Student: The target is a DUF4232 domain-containing protein from Acidobacteriota, with this sequence: MPSNRARAIIGHESDSTTDLAFGSAQPGARKCVREDLRIKEGETDAAMGGVRETPYIFTNISSSACTLEGYPALELLNQKGVVVRRATKQKSDEPKAAIILDPGKTAWFNLNYNSGGAGRMGKPCPTYPRLKIVAPGTTRAFVLRSDVSSCPRTDLQVSSIQSGAPQ

The starting design is an 85-residue minibinder: DAYELFRAQIRALRKIHAKWDASGGRMTDEEVRREFAKYPELFDDSQVEDVLFKLRQIVRAGGGIRERADRFIRFNRKVFRKAMQ

Predicted structure:
Amino acid sequence: MPSNRARAIIGHESDSTTDLAFGSAQPGARKCVREDLRIKEGETDAAMGGVRETPYIFTNISSSACTLEGYPALELLNQKGVVVRRATKQKSDEPKAAIILDPGKTAWFNLNYNSGGAGRMGKPCPTYPRLKIVAPGTTRAFVLRSDVSSCPRTDLQVSSIQSGAPQ
Amino acid sequence: DAYELFRAQIRALRKIHAKWDASGGRMTDEEVRREFAKYPELFDDSQVEDVLFKLRQIVRAGGGIRERADRFIRFNRKVFRKAMQ
Repeated sequence: MPSNRARAIIGHESDSTTDLAFGSAQPGARKCVREDLRIKEGETDAAMGGVRETPYIFTNISSSACTLEGYPALELLNQKGVVVRRATKQKSDEPKAAIILDPGKTAWFNLNYNSGGAGRMGKPCPTYPRLKIVAPGTTRAFVLRSDVSSCPRTDLQVSSIQSGAPQ
Repeated sequence: DAYELFRAQIRALRKIHAKWDASGGRMTDEEVRREFAKYPELFDDSQVEDVLFKLRQIVRAGGGIRERADRFIRFNRKVFRKAMQ
């Protein structure tokens, strides 16, 4: 479907209404690709019981708006660079609409994991030196340094993408 | 009951954080563990390690030390409320 540029191509439709006044429903915005985005790790929240919550923030570093919708993929890598754990989707939340990410604006998701040690010995869980993140609807991963400590057989979940910045 | 234990834990955490904040975040892990030892039966070793993890993160991040300590307390309350549902 043509965008505002397509109105220019048609040329002579006087005052043609754009009908596209609505944000996330605007059909002209393209899907983001990896190269549109930069990622950073935000501050981890921690609670007793080993509960951890880390936001990851995408910035649109391109010159045009693009859309994001759905869940990222996230994988934990060992010292040899092998994927050893994959996050599942946190589906307890309300459905999120597609977001339109204007140049310079941010979107984010949470990683929820548990780093609790075993029993009274307090032994720490394995730490993963790298992780891979694929933005929703894209194909190529970001590879980030990580100090995520996550216990086997405990939750490792990603939220859906949200507009703005984490609080 | 679990609610009363959690309230006691939060009161103790506020006192420990106040002392830690007054030091400018310069207390060693051992000094922090000694503060926890003043509250027998409120914390197990793994819970103390969870607090130390966050305190080290706050120091690493710099700036806003009090605000980040308050955020830690609020997040612990959020997690507790979800667990009690």

How does it sit on the target?

Tutor: All structures and binding effects here come from computation, not measurement. The binder's helices 3 and 4 cover a stretch of strand and loop from target Glu43 to Glu53. Binder Phe53, Phe72, Phe75 and Val79 lie over the patch around target Ala46, Ala47 and Val51, while binder Gln9, Leu13, Phe43 and Gln47 surround target Met48. Binder Asp50 and Asn76 hydrogen-bond to the target backbone, and salt bridges reach target Glu43, Asp45, Arg52 and Asp147.

Student: With that as the working design, what comes of changing binder Gln57 to Tyr and Arg71 to Gln?

Tutor: That mutant is predicted to diminish binding greatly. Gln57, on helix 3, only grazes the target, but Arg71, on helix 4, pairs with target Asp45 and bonds to the backbone of target Gln167. Losing that charge or adding a bulky ring could be responsible; the mutant cannot be placed reliably enough to tell.

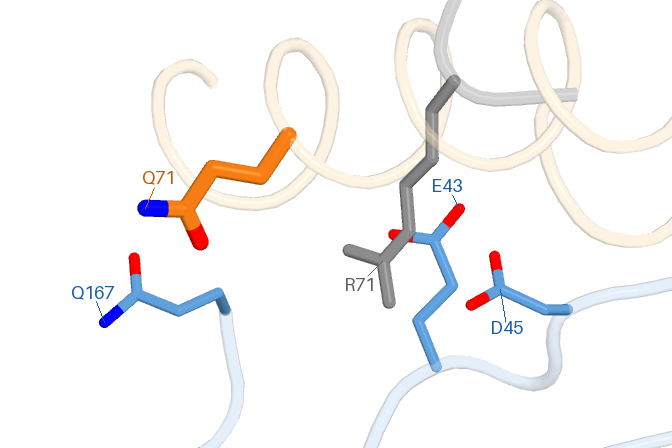
Arg71 to Gln, overlaid on the earlier pose, with the old side chain gray, the new one orange, and target Glu43, Asp45 and Gln167 blue. Here and below, any dashes link polar atoms that lie close in one sampled model; only those that persist from model to model count as bonds in the text.

Student: What about Phe72 to Gln with Phe75 to Trp?

Tutor: Predicted binding diminishes sharply. On helix 4, Phe72 rests against target Ala46, and Phe75 spans target Asp45, Ala46, Ala47, Val51 and Glu53. Polar glutamine and larger tryptophan may fit these small alanines poorly, though the mutant's position is uncertain.

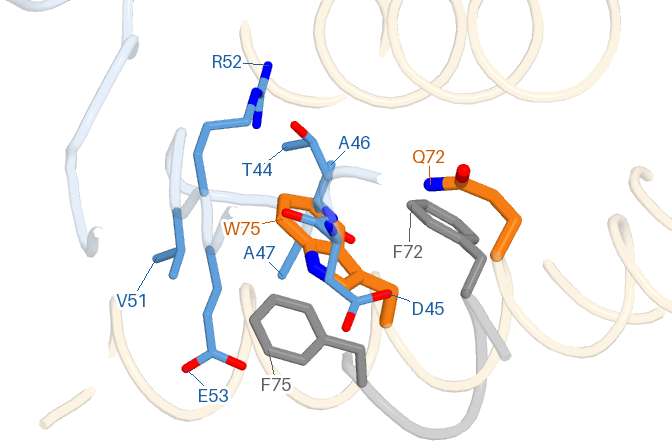
Phe75 to Trp and Phe72 to Gln, overlaid on the earlier pose near target Ala46, Ala47 and Val51.

Student: And Phe53 to Met with Lys78 to Asp?

Tutor: Together they are predicted to diminish binding severely. Phe53, on helix 3, covers target Thr44, Ala46 and Arg52, while Lys78, on helix 4, brushes target Glu53. No dependable arrangement emerges, but methionine lacks the flat ring, and aspartate might repel that glutamate.

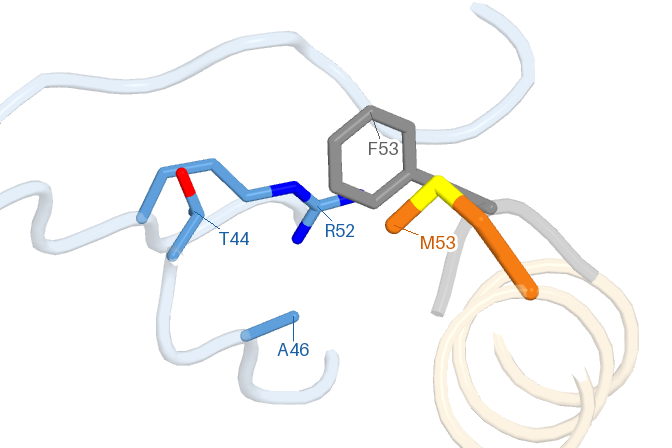
Phe53 to Met beside target Thr44, Ala46 and Arg52.

Student: How do Leu13 to Ala and Val79 to Glu fare?

Tutor: They are expected to diminish binding greatly. Shortening Leu13, on helix 1, removes its contact with target Met48. Glu79 still meets target Ala47 and Val51, but puts a charge against nonpolar groups, which is probably costly. Binder Arg71 also loses its backbone hydrogen bond.

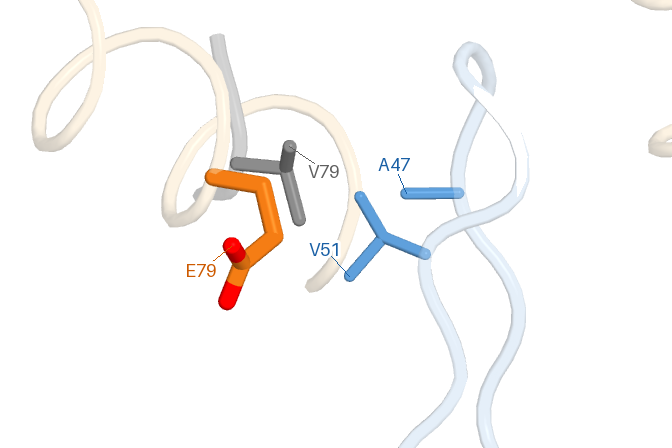
Val79 to Glu beside target Ala47 and Val51.

Student: Suppose the substitutions are Phe75 to Tyr and Lys78 to Asp.

Tutor: Computed binding is much diminished, and the binder has no clear placement. Tyrosine adds a hydroxyl that may lack a partner in the patch Phe75 covers. Asp78 appears in both this mutant and the Met53 one, however, so the charge reversal near target Glu53 is also suspect.

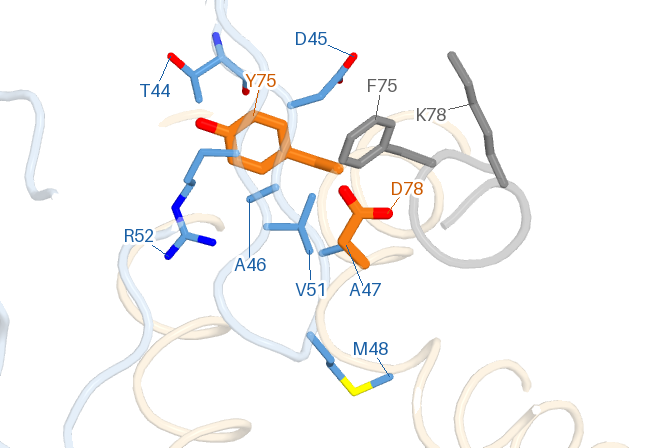
Phe75 to Tyr and Lys78 to Asp, overlaid on the earlier pose near target Asp45, Ala47 and Val51.

Student: What happens with Asp29 to Glu and Gln47 to Asp?

Tutor: This pair is predicted to boost binding greatly, and both substitutions enter the working design. Binder position 29, on helix 2, has no lasting target contact either way. Asp47, on helix 3, lies against target Met48 as the glutamine does.

The differences appear elsewhere. Binder Gln57 now meets target Glu43 and bonds to the backbone of target Thr44, and binder Lys78 forms a salt bridge with target Glu53. Meanwhile, binder Leu13 loosens from target Met48, Arg60 loses target Asp147, and Arg71 loses target Gln167. The binder may settle a little differently, but neither substitution can be credited alone.

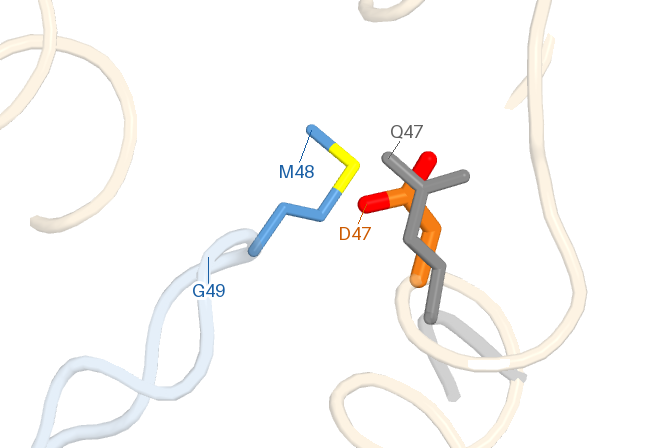
Gln47 to Asp beside target Met48 and Gly49.

Student: From there, what about Phe43 to Val and Phe75 to Trp?

Tutor: The prediction is greatly diminished binding, with no trustworthy model of the complex. Phe43 reaches target Met48 from a binder loop, and valine may be too short to do so. Tryptophan again accompanies a large loss, hinting that position 75 has little room to spare.

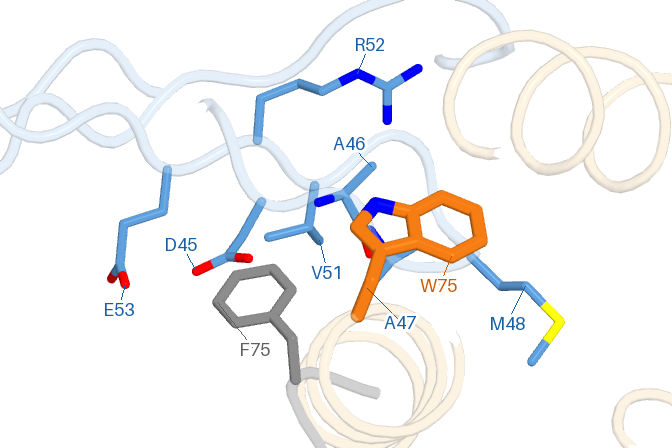
Phe75 to Trp, overlaid on the earlier pose near target Asp45, Ala47, Val51 and Glu53.

Student: And Leu13 to Met with Phe75 to Met?

Tutor: These too are predicted to diminish binding sharply. Leu13 only skims target Met48 in the working design, so losing the broad contact of Phe75 seems the likelier cause. A flexible chain may not replace a rigid ring, though the new contacts are unresolved.

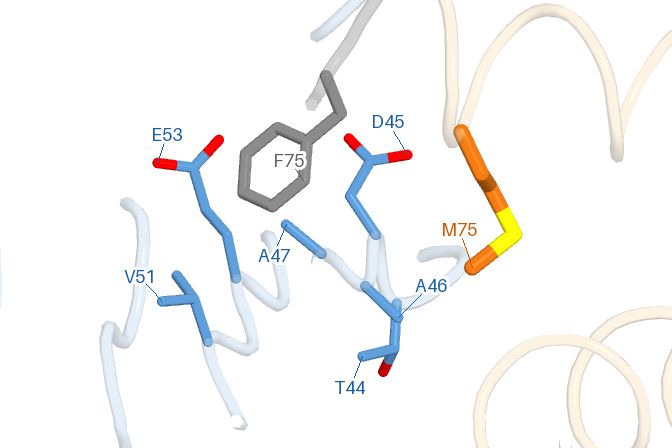
Phe75 to Met, overlaid on the earlier pose near target Ala46, Ala47 and Val51.

Student: What do Ala69 to Leu and Arg77 to Ile do?

Tutor: They are predicted to boost binding, and the working design takes both. Neither helix 4 position holds a steady target contact before or after, although binder Leu13 regains its fit against target Met48. The contacts do little to explain the gain; altered packing within the binder is one possibility.

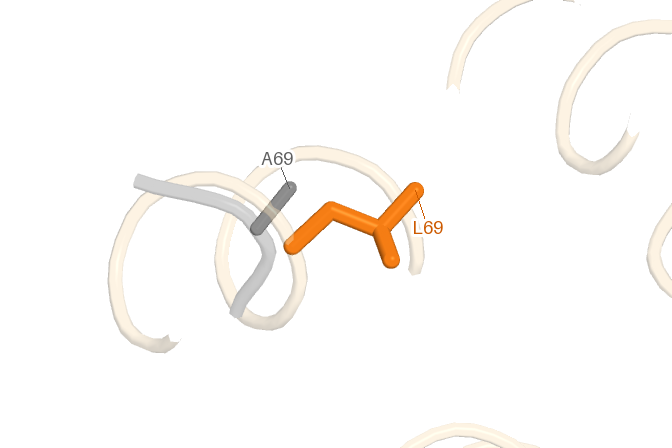
Ala69 to Leu, with no target residue close enough to be drawn.

Student: How about Phe75 to Lys and Val79 to Leu?

Tutor: Modelled binding diminishes greatly. Lys75 forms salt bridges with target Asp45 and Glu53, but gives up the ring's contacts with target Ala46 and Val51. Leu79 keeps target Val51 and loses Ala47, and binder Lys78 no longer pairs with target Glu53. The new charge pairs apparently cannot repay the lost nonpolar coverage.

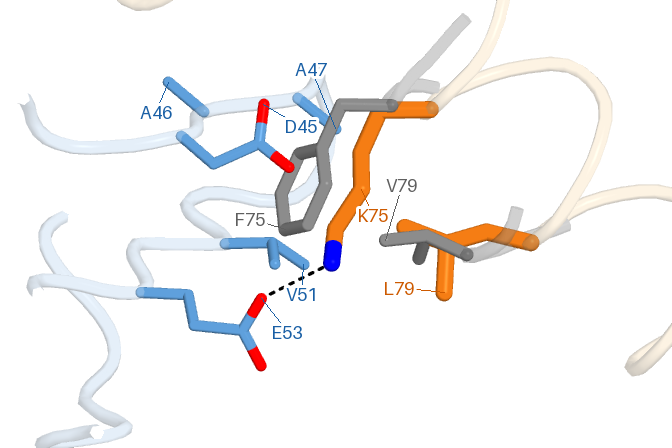
Phe75 to Lys and Val79 to Leu beside target Asp45, Ala47, Val51 and Glu53.

Student: What follows from Arg71 to Gln with Phe75 to Thr?

Tutor: That combination is predicted to diminish binding steeply. Gln71 cannot keep the salt bridge to target Asp45, and little Thr75 scarcely reaches the strand beneath the original ring. Binder Phe72 picks up target Ala47, but Val79 loses it, and binder Gln57 and Arg68 lose their packing against target Glu43.

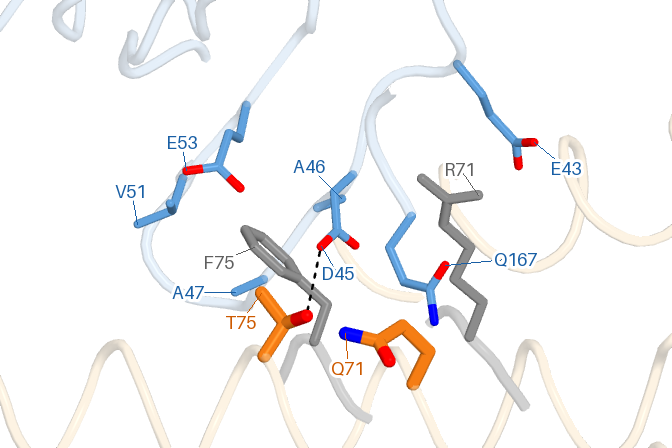
Phe75 to Thr and Arg71 to Gln beside target Glu43, Asp45, Ala46 and Ala47.

Student: And the binder's Asp45 to Ile, with Asn76 to Met?

Tutor: Expected binding is far diminished. Binder position 45, on helix 3, has no stable target contact in either form. Asn76, on helix 4, hydrogen-bonds to the backbone of target Met48. Methionine leans on target Ala47 and Met48 without making that bond, which plausibly matters. Elsewhere, binder Lys54 gains a backbone bond to target Thr44, while binder Leu13 and Gln57 lose packing.

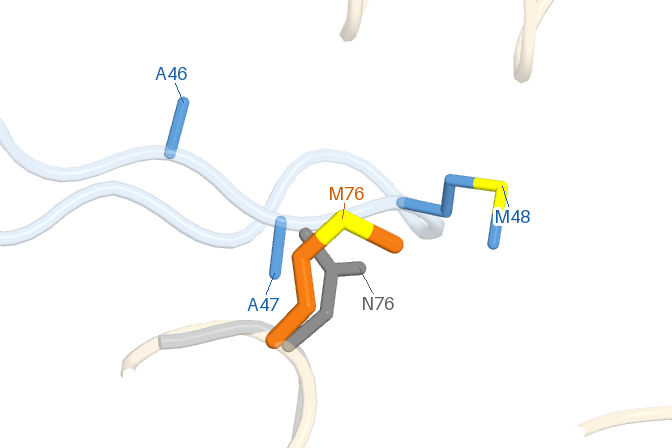
Asn76 to Met beside target Ala46, Ala47 and Met48.

Student: What about Asp50 to Ile and Phe72 to Tyr?

Tutor: They are predicted to diminish binding greatly. Asp50, on helix 3, bonds to the backbone of target Gly49 and Gly50 and pairs with target Arg52. Glycines leave the backbone accessible to a carboxylate, whereas isoleucine can make none of those bonds and merely grazes the area. Tyr72 keeps the contact with target Ala46, but binder Phe53 slips off target Thr44 and Ala46. Losing the aspartate seems the larger problem, despite new polar contacts from binder Lys54 and Arg71.

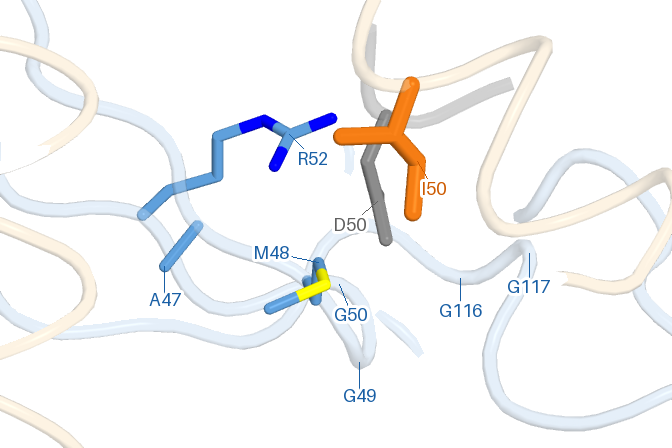
Asp50 to Ile beside target Gly49, Gly50 and Arg52.

Student: How does Asp44 to Val with Asn76 to Tyr turn out?

Tutor: It is predicted to diminish binding, though less drastically. Binder position 44, in a loop, makes no lasting target contact with either side chain. Like methionine, Tyr76 rests on target Ala47 and Met48 without the backbone bond, again suggesting that bulk cannot replace it. Binder Gln9 and Leu13 also lose target Met48, although binder Lys54 and Arg71 gain backbone bonds.

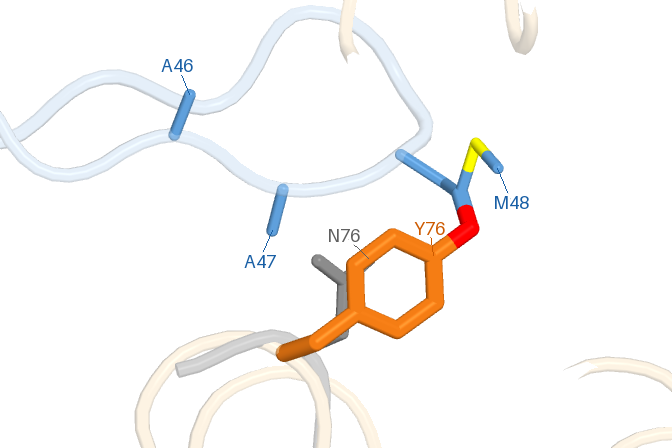
Asn76 to Tyr beside target Ala46, Ala47 and Met48.

Student: And Phe53 to Thr with Phe75 to Leu?

Tutor: Predicted binding diminishes severely, and where the mutant sits is unclear. Both substitutions replace broad rings with smaller branched side chains, probably leaving the surface around target Ala46 poorly covered.

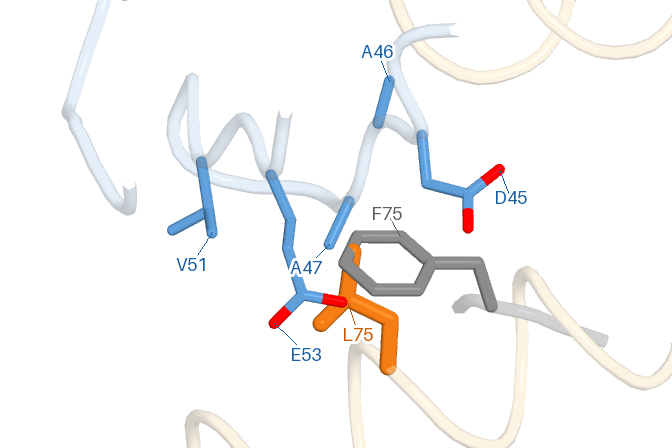
Phe75 to Leu beside target Asp45, Ala46, Ala47, Val51 and Glu53.

Student: Which design comes out best overall?

Tutor: The working design carrying Asp29 to Glu, Gln47 to Asp, Ala69 to Leu and Arg77 to Ile. Together these are predicted to boost binding greatly over the start, with a confidently modelled interface. Its sequence is: DAYELFRAQIRALRKIHAKWDASGGRMTEEEVRREFAKYPELFDDSDVEDVLFKLRQIVRAGGGIRERLDRFIRFNIKVFRKAMQ

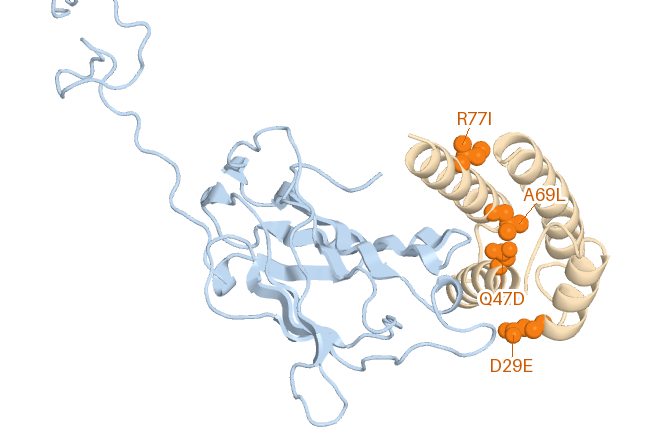
The final complex, with the target pale blue, the binder pale orange and the side chains that differ from the start as orange spheres.

Student: So what does this target want from a binder?

Tutor: The predictions favor nonpolar cover around target Ala46, Ala47 and Val51, from phenylalanines at binder positions 53, 72 and 75 and valine at 79. Every mutant replacing Phe75 fares far worse, although each carries another substitution. They also favor short polar side chains that bond to the target backbone, namely binder Asp50 and Asn76, with binder Gln9, Leu13, Phe43 and Asp47 gathered around target Met48.

Around that center, binder Lys54, Arg68, Arg71 and Lys78 supply positive charge for target Glu43, Asp45 and Glu53, and binder Gln57 adds a backbone bond. The predictions argue against resizing the rings, putting charge on the nonpolar patch, removing those positive charges, or trading backbone bonds for bulk. The favored substitutions leave that center intact, and most lie outside the interface.